# Nanobody interface with a Hyphomicrobiales isochorismatase family protein

Target, the isochorismatase family protein: MTTPVRLPQDTALLVLGEGATASRLHDGPLAALLAAWRAADMPRAILTPVHDPVADEGLLSEADTGIPVMTHGPAGIFAETDLDARLTAAGITTLVLAAANPLGGLAKSCADATGLGYRVIIMGDEAGLSDGPMSVADAKIAPPSAIVAGVELSASRKRPWLTQPSKAL

Starting nanobody (VHH): QVQLQESGGGLVQAGGSLRLSCAASGFTFSSYAMGWYRQAPGKEREFVAWILTNGRTNYADSVKGRFTISRDNAKNTVYLQMNSLKPEDTAVYYCARLEPNLNPGYDYWGQGTQVTVSS

The site centers on a target helix carrying Asp82 and Asp84 through Ala90, with Glu80, Thr81, Ile92, Pro68 and Pro43 through Ala45 around it. The binder's framework meets the Asp82 end, CDR2 lies along the helix, and CDR3 reaches past target Arg86 toward Pro43 and Pro68.

All complexes are modeled, and all binding outcomes are predictions drawn from them rather than measurements. Numbering is sequential along each chain, not an antibody scheme. Each mutant is built on and compared with the incumbent, the best design so far.

## CDR2 and CDR3 along the helix

The predicted effect of N58R/L102I/P104L/D107I on target engagement is a large reduction. In the incumbent, Leu102 nestles against target Pro43, Arg44, Ala45, Arg86 and Leu87, and Asp107 forms a salt bridge with target Arg86. Binder Asn58 and Pro104 make only glancing contact. Isoleucine branches closer to the backbone than leucine and may fit that hollow poorly, but the mutant cannot be placed reliably, so its contacts are unknown.

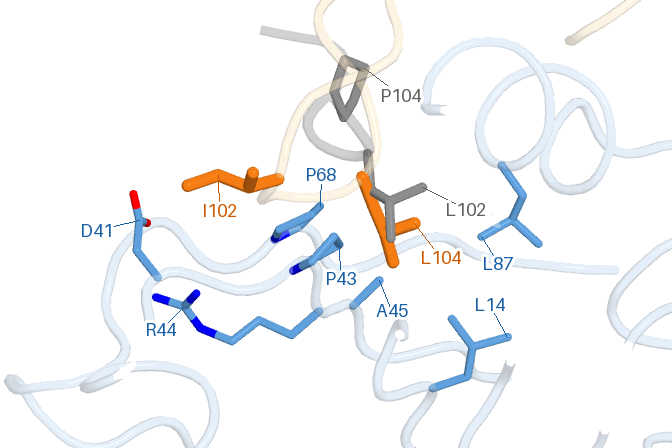
L102I and P104L overlaid on the incumbent's pose near target Pro43, Arg44 and Leu87, with old side chains gray, new ones orange and target residues blue. These views use one predicted model apiece and draw its polar contacts as dashes; the text goes by what most predictions agree on, which may be fewer bonds.

For R56H/Y59R/L98E/N101D, the predicted outcome is a large loss of affinity. Binder Arg56 pairs with target Asp84, while the other replaced residues only graze the site. No dependable complex emerges. Histidine, shorter and mostly neutral, is unlikely to preserve that salt bridge.

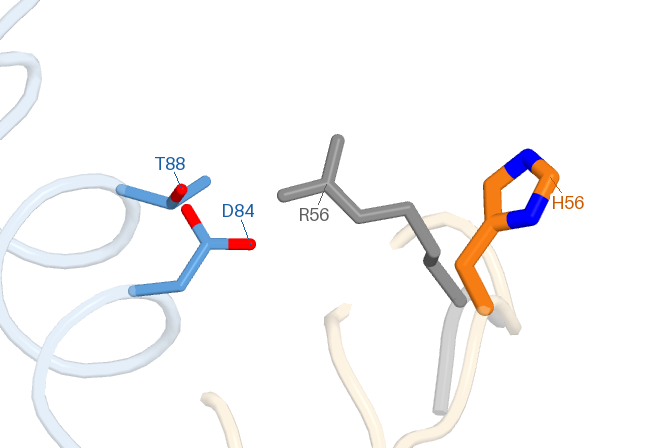
R56H overlaid on the incumbent's pose beside target Asp84 and Thr88.

T53P/N58G/N101S is predicted to strengthen binding greatly and becomes the incumbent. Binder position 53 has no lasting contact before or after, and Ser101 skims target Arg86 and Ala90 as asparagine does. Gly58 gives up faint contact with target Phe78 and Thr81, while the unchanged binder Lys64 gains a salt bridge to target Glu80. Proline and glycine may help CDR2 settle differently, but contacts at the replaced positions do not explain the gain.

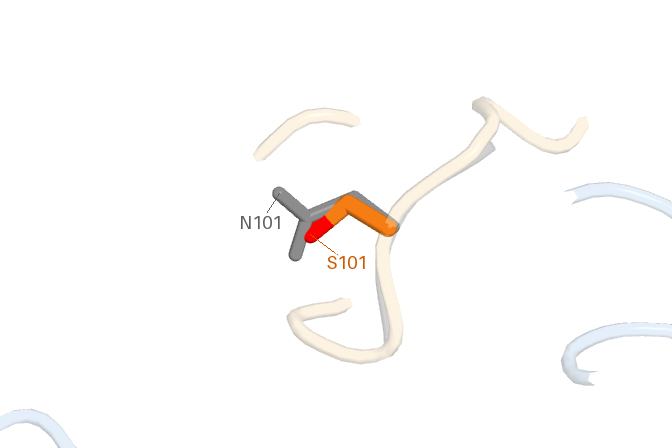
N101S, with no target residue near enough to draw.

## CDR3 between target Pro43, Pro68 and Ala90

The W50F/P100F/L102Q mutant is expected to bind far less strongly. The binder shifts, and Phe50, lacking the indole NH, loses the hydrogen bond to the target Thr81 backbone. Gln102 trades leucine's packing for a hydrogen bond to the target Met42 backbone, while Phe100 spreads over target Pro43, Arg86, Leu87, Ala90 and Ile92. New contacts from binder Arg56 to target Leu116 and binder Glu99 to target Arg86 apparently do not compensate.

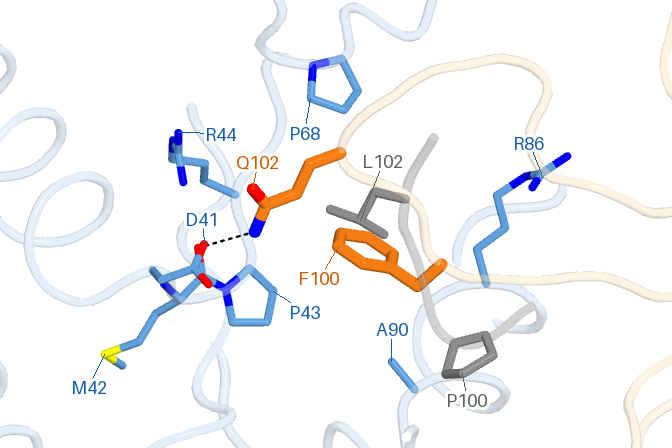
L102Q and P100F near target Met42, Pro43 and Arg86, with the old binder overlaid on the new pose.

When modeled with the target, P53S/P100A/S101L/G105P binds much less favorably than the incumbent. Of the replaced residues, only Pro100 has firm contact, with target Ala90, and the mutant's placement is uncertain. Removing two prolines and adding another may reshape the loops.

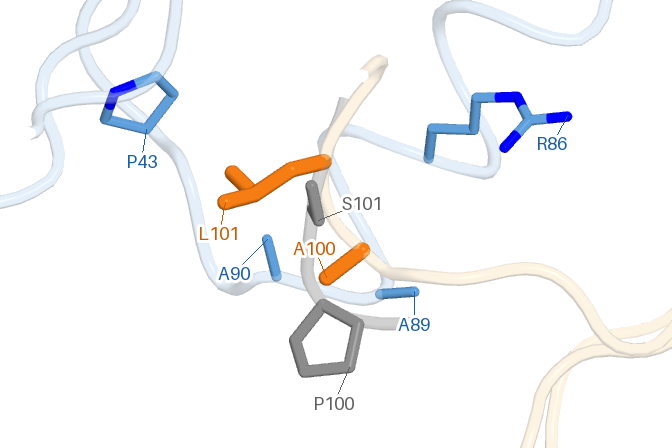
S101L and P100A beside target Pro43, Arg86, Ala89 and Ala90.

As a result of Y59H/L98W/N103V, much predicted affinity is lost. In the incumbent, Leu98 rests on target Ala85 and Arg86, Asn103 rests on target Pro68, and Tyr59 brushes target Glu80. Tryptophan may be too bulky against the helix, though there is no trustworthy mutant structure to confirm this.

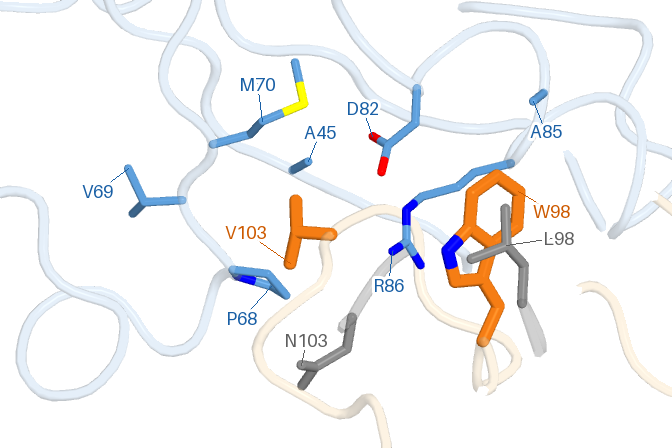
L98W and N103V near target Pro68, Ala85 and Arg86.

The effect of N54G/G58N/P100A/N103S on computed engagement is a steep drop. The mutant restores Asn58 and alters the binder residues lying against target Ala90 and Pro68, while the replaced Asn54 has no stable contact to lose. Without a well-defined complex, the cause stays open.

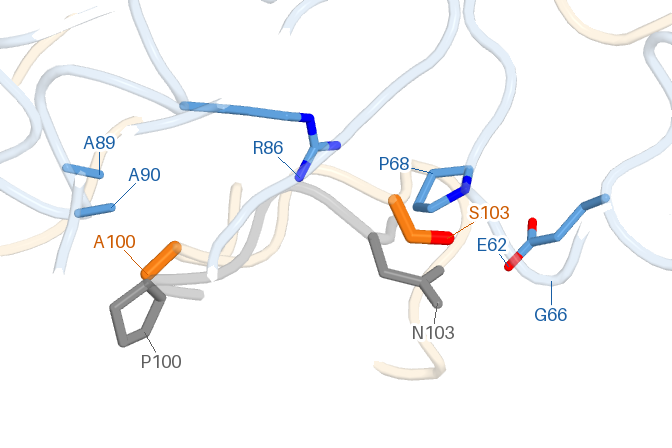
P100A and N103S near target Pro68, Arg86 and Ala90.

For P100G/N103S/G105D/D107Y, the predicted outcome is a gain of affinity, making it the incumbent. Gly100 only skims target Ala89 and Ala90, Ser103 keeps the contact with target Pro68, and position 105 still has no steady partner. Target Arg86 loses its salt bridge to binder Asp107 and its hydrogen bond to binder Tyr37, but gains packing from Pro104 and a backbone hydrogen bond with Leu102. Binder Leu98 also reaches target Ala89. CDR3 seems to seat better as a whole, though no single replacement can be credited.

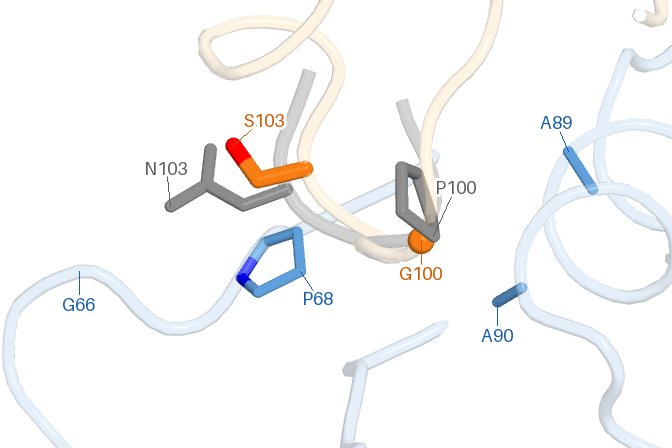
P100G and N103S beside target Gly66, Pro68, Ala89 and Ala90.

## Around target Arg86 and Ala89

Y59A/G100N/S101G/Y107R is predicted to weaken binding sharply. All the replaced residues touch the target only lightly, and the mutant finds no convincing placement. Arg107 may repel target Arg86, and Asn100 may disturb a loop shape that glycine allows.

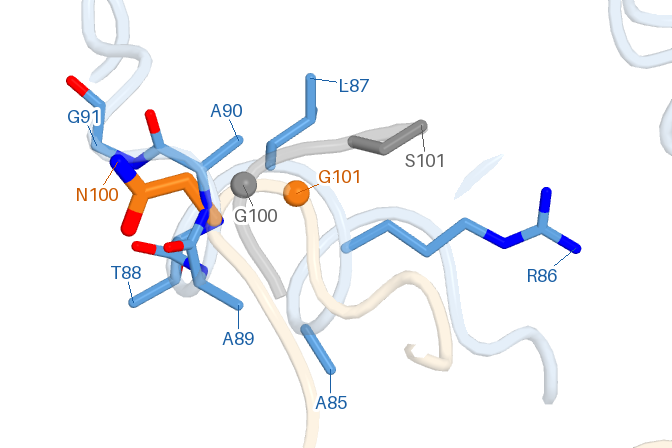
G100N and S101G overlaid on the incumbent's pose along target Ala85 through Gly91.

The P53I/G100P/D105L/Y107D mutant is expected to bind much less strongly. Pro100 again lies on target Ala90, and binder Asp107 and Tyr37 recover their bonds to target Arg86. However, Leu98 stops packing against target Ala85 and Ala89, and Leu102 loses its backbone hydrogen bond. Ile53 has no steady contact, and Leu105 merely grazes target Glu62. This suggests that the seating of binder Leu98 and Leu102 matters more than the recovered salt bridge.

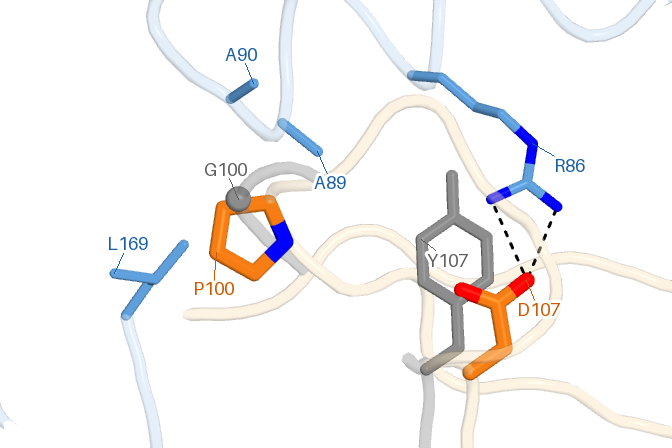
G100P and Y107D near target Arg86, Ala89 and Ala90.

In the models, R56Y/Y59K/S101M/P104Y binds far less favorably than the incumbent. Its contacts cannot be read reliably, but neutral Tyr56 cannot form a salt bridge with target Asp84. Tyr104 also replaces a compact proline resting on target Arg86, and either change could contribute.

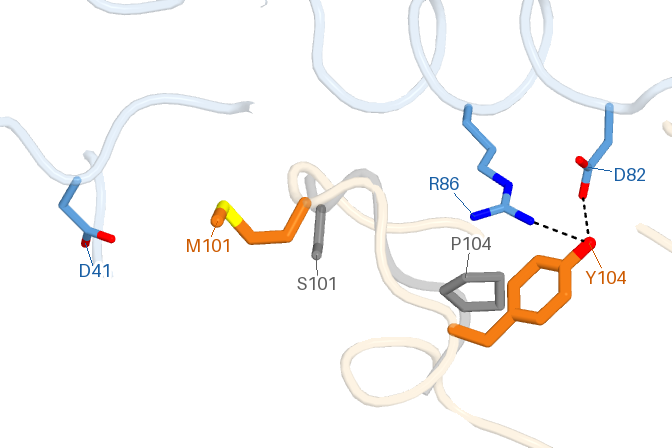
P104Y and S101M near target Asp41, Asp82 and Arg86.

As a result of Y59R/G100P/S101R, predicted affinity is lost. Old and new residues make the same faint contacts with target Glu80, Ala89 and Ala90, so contacts do not explain the decline. A stiffer backbone or added positive charge might.

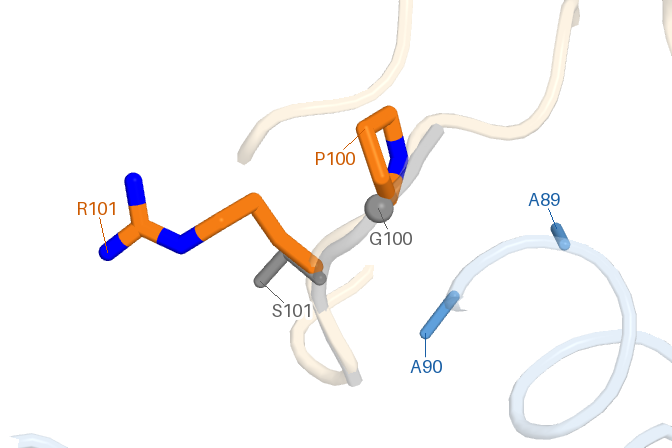
G100P and S101R beside target Ala89 and Ala90.

## The CDR3 tip and its neighbors

The predicted effect of W50F/L102M/Y107D is greatly reduced engagement. In the incumbent, Trp50 bonds to the target Thr81 backbone and covers target Asp82 and Ala85, while Leu102 sits among target Pro43, Arg44, Arg86, Leu87 and Ile92. The mutant's arrangement is unresolved. Phenylalanine cannot supply that hydrogen bond, and flexible methionine may fill the hollow less snugly.

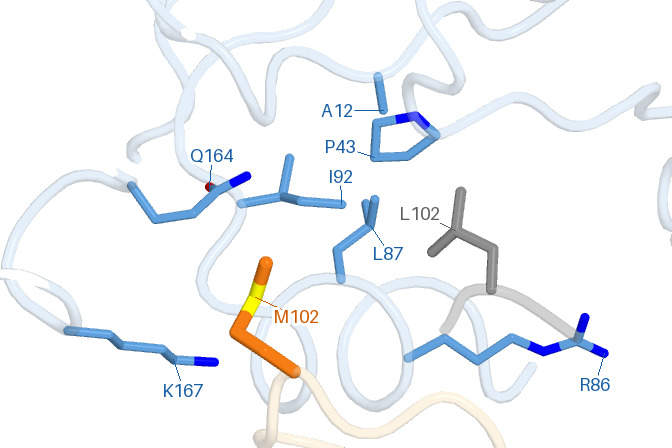
L102M overlaid on the incumbent's pose among target Pro43, Arg86, Leu87 and Ile92.

For S103F/P104Y/Y107Q, the prediction is a large loss of affinity. Phe103 extends its packing from target Pro68 to Gly66, and Tyr104 and Gln107 both lie against target Arg86. Yet binder Leu98 loses its packing with target Ala89, as does Leu102 with target Ile92. The larger rings may win peripheral contact at the expense of these leucines.

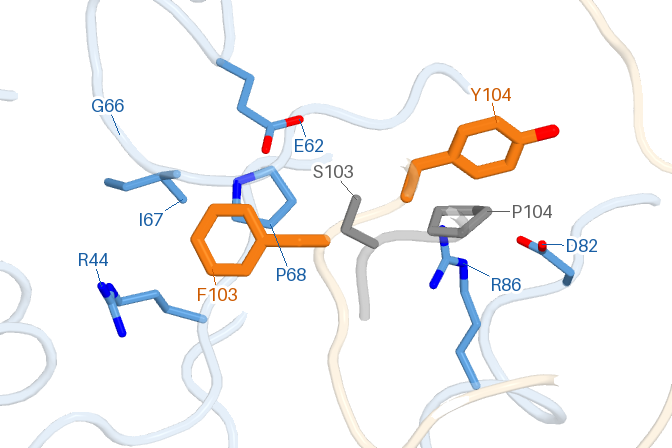
S103F and P104Y near target Gly66, Pro68 and Arg86.

Modeled against the target, W50E/L102W/S103Y/Y107D binds much less favorably than the incumbent. No clear binding mode results. Glu50 would put a negative charge near target Asp82 in place of an aromatic ring, and Trp102 and Tyr103 may crowd the surface around target Pro43 and Pro68.

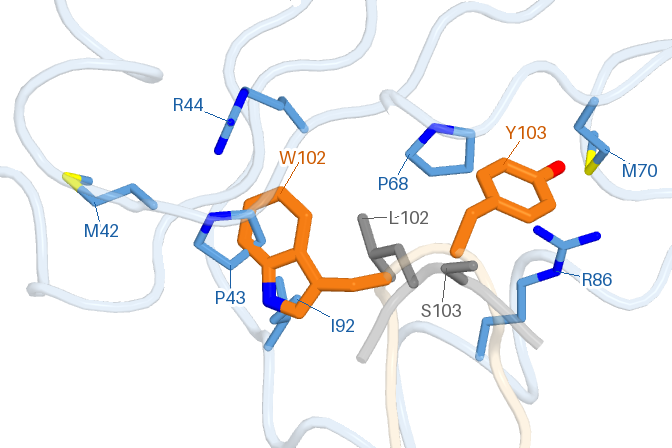
L102W and S103Y overlaid on the incumbent's pose near target Pro43, Pro68 and Ile92.

The Y59F/G100N/S101N mutant is expected to bind far less strongly. The replaced residues only brush target Glu80, Ala89 and Ala90, and the mutant cannot be positioned with confidence, so contacts offer no explanation. A changed CDR3 conformation is one possibility.

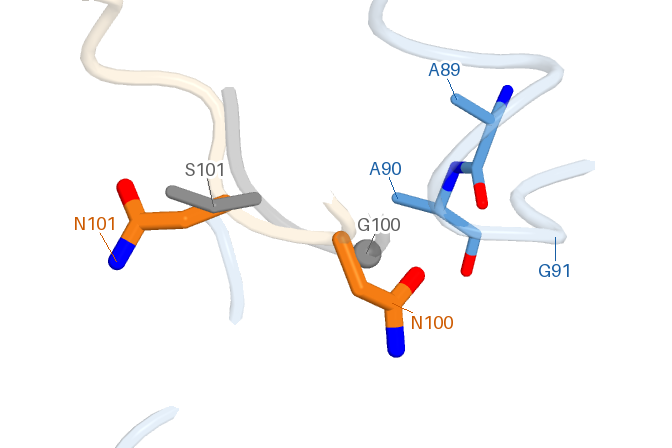
G100N and S101N beside target Ala89, Ala90 and Gly91.

## The whole interface

The best design combines T53P/N58G/N101S with P100G/N103S/G105D/D107Y. It is predicted to bind far better than the starting nanobody, and its interface is modeled with confidence.

Final sequence: QVQLQESGGGLVQAGGSLRLSCAASGFTFSSYAMGWYRQAPGKEREFVAWILPNGRTGYADSVKGRFTISRDNAKNTVYLQMNSLKPEDTAVYYCARLEGSLSPDYYYWGQGTQVTVSS

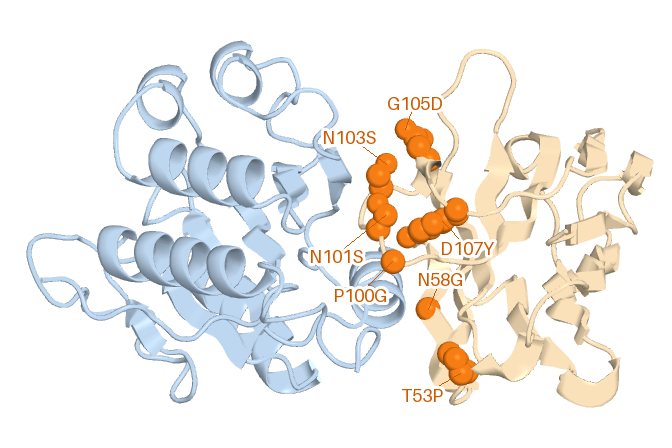
The final complex, with the target pale blue, the binder pale orange and side chains that differ from the start as orange spheres.

At the target's acidic patch, the predictions favor hydrogen bond donors and positive charges: binder Tyr37, Arg56 and Lys64 meet target Asp82, Asp84 and Glu80, respectively. Binder Phe47 and Trp50 add aromatic packing, and the tryptophan also bonds to the target backbone.

On the nonpolar surface, they favor medium-sized aliphatic side chains, with binder Leu52 and Leu98 against the helix and Leu102 between target Pro43, Leu87 and Ile92. Compact CDR3 neighbors (Gly100, Ser101, Ser103 and Pro104) appear to support this fit, and a salt bridge to target Arg86 is dispensable.

They disfavor replacing binder Trp50, Arg56, Leu98 or Leu102, and adding bulk around the CDR3 tip. Every mutant that replaces binder Tyr59 also fares worse, despite its faint contact. Because replacements always come in groups, each of these preferences is an inference.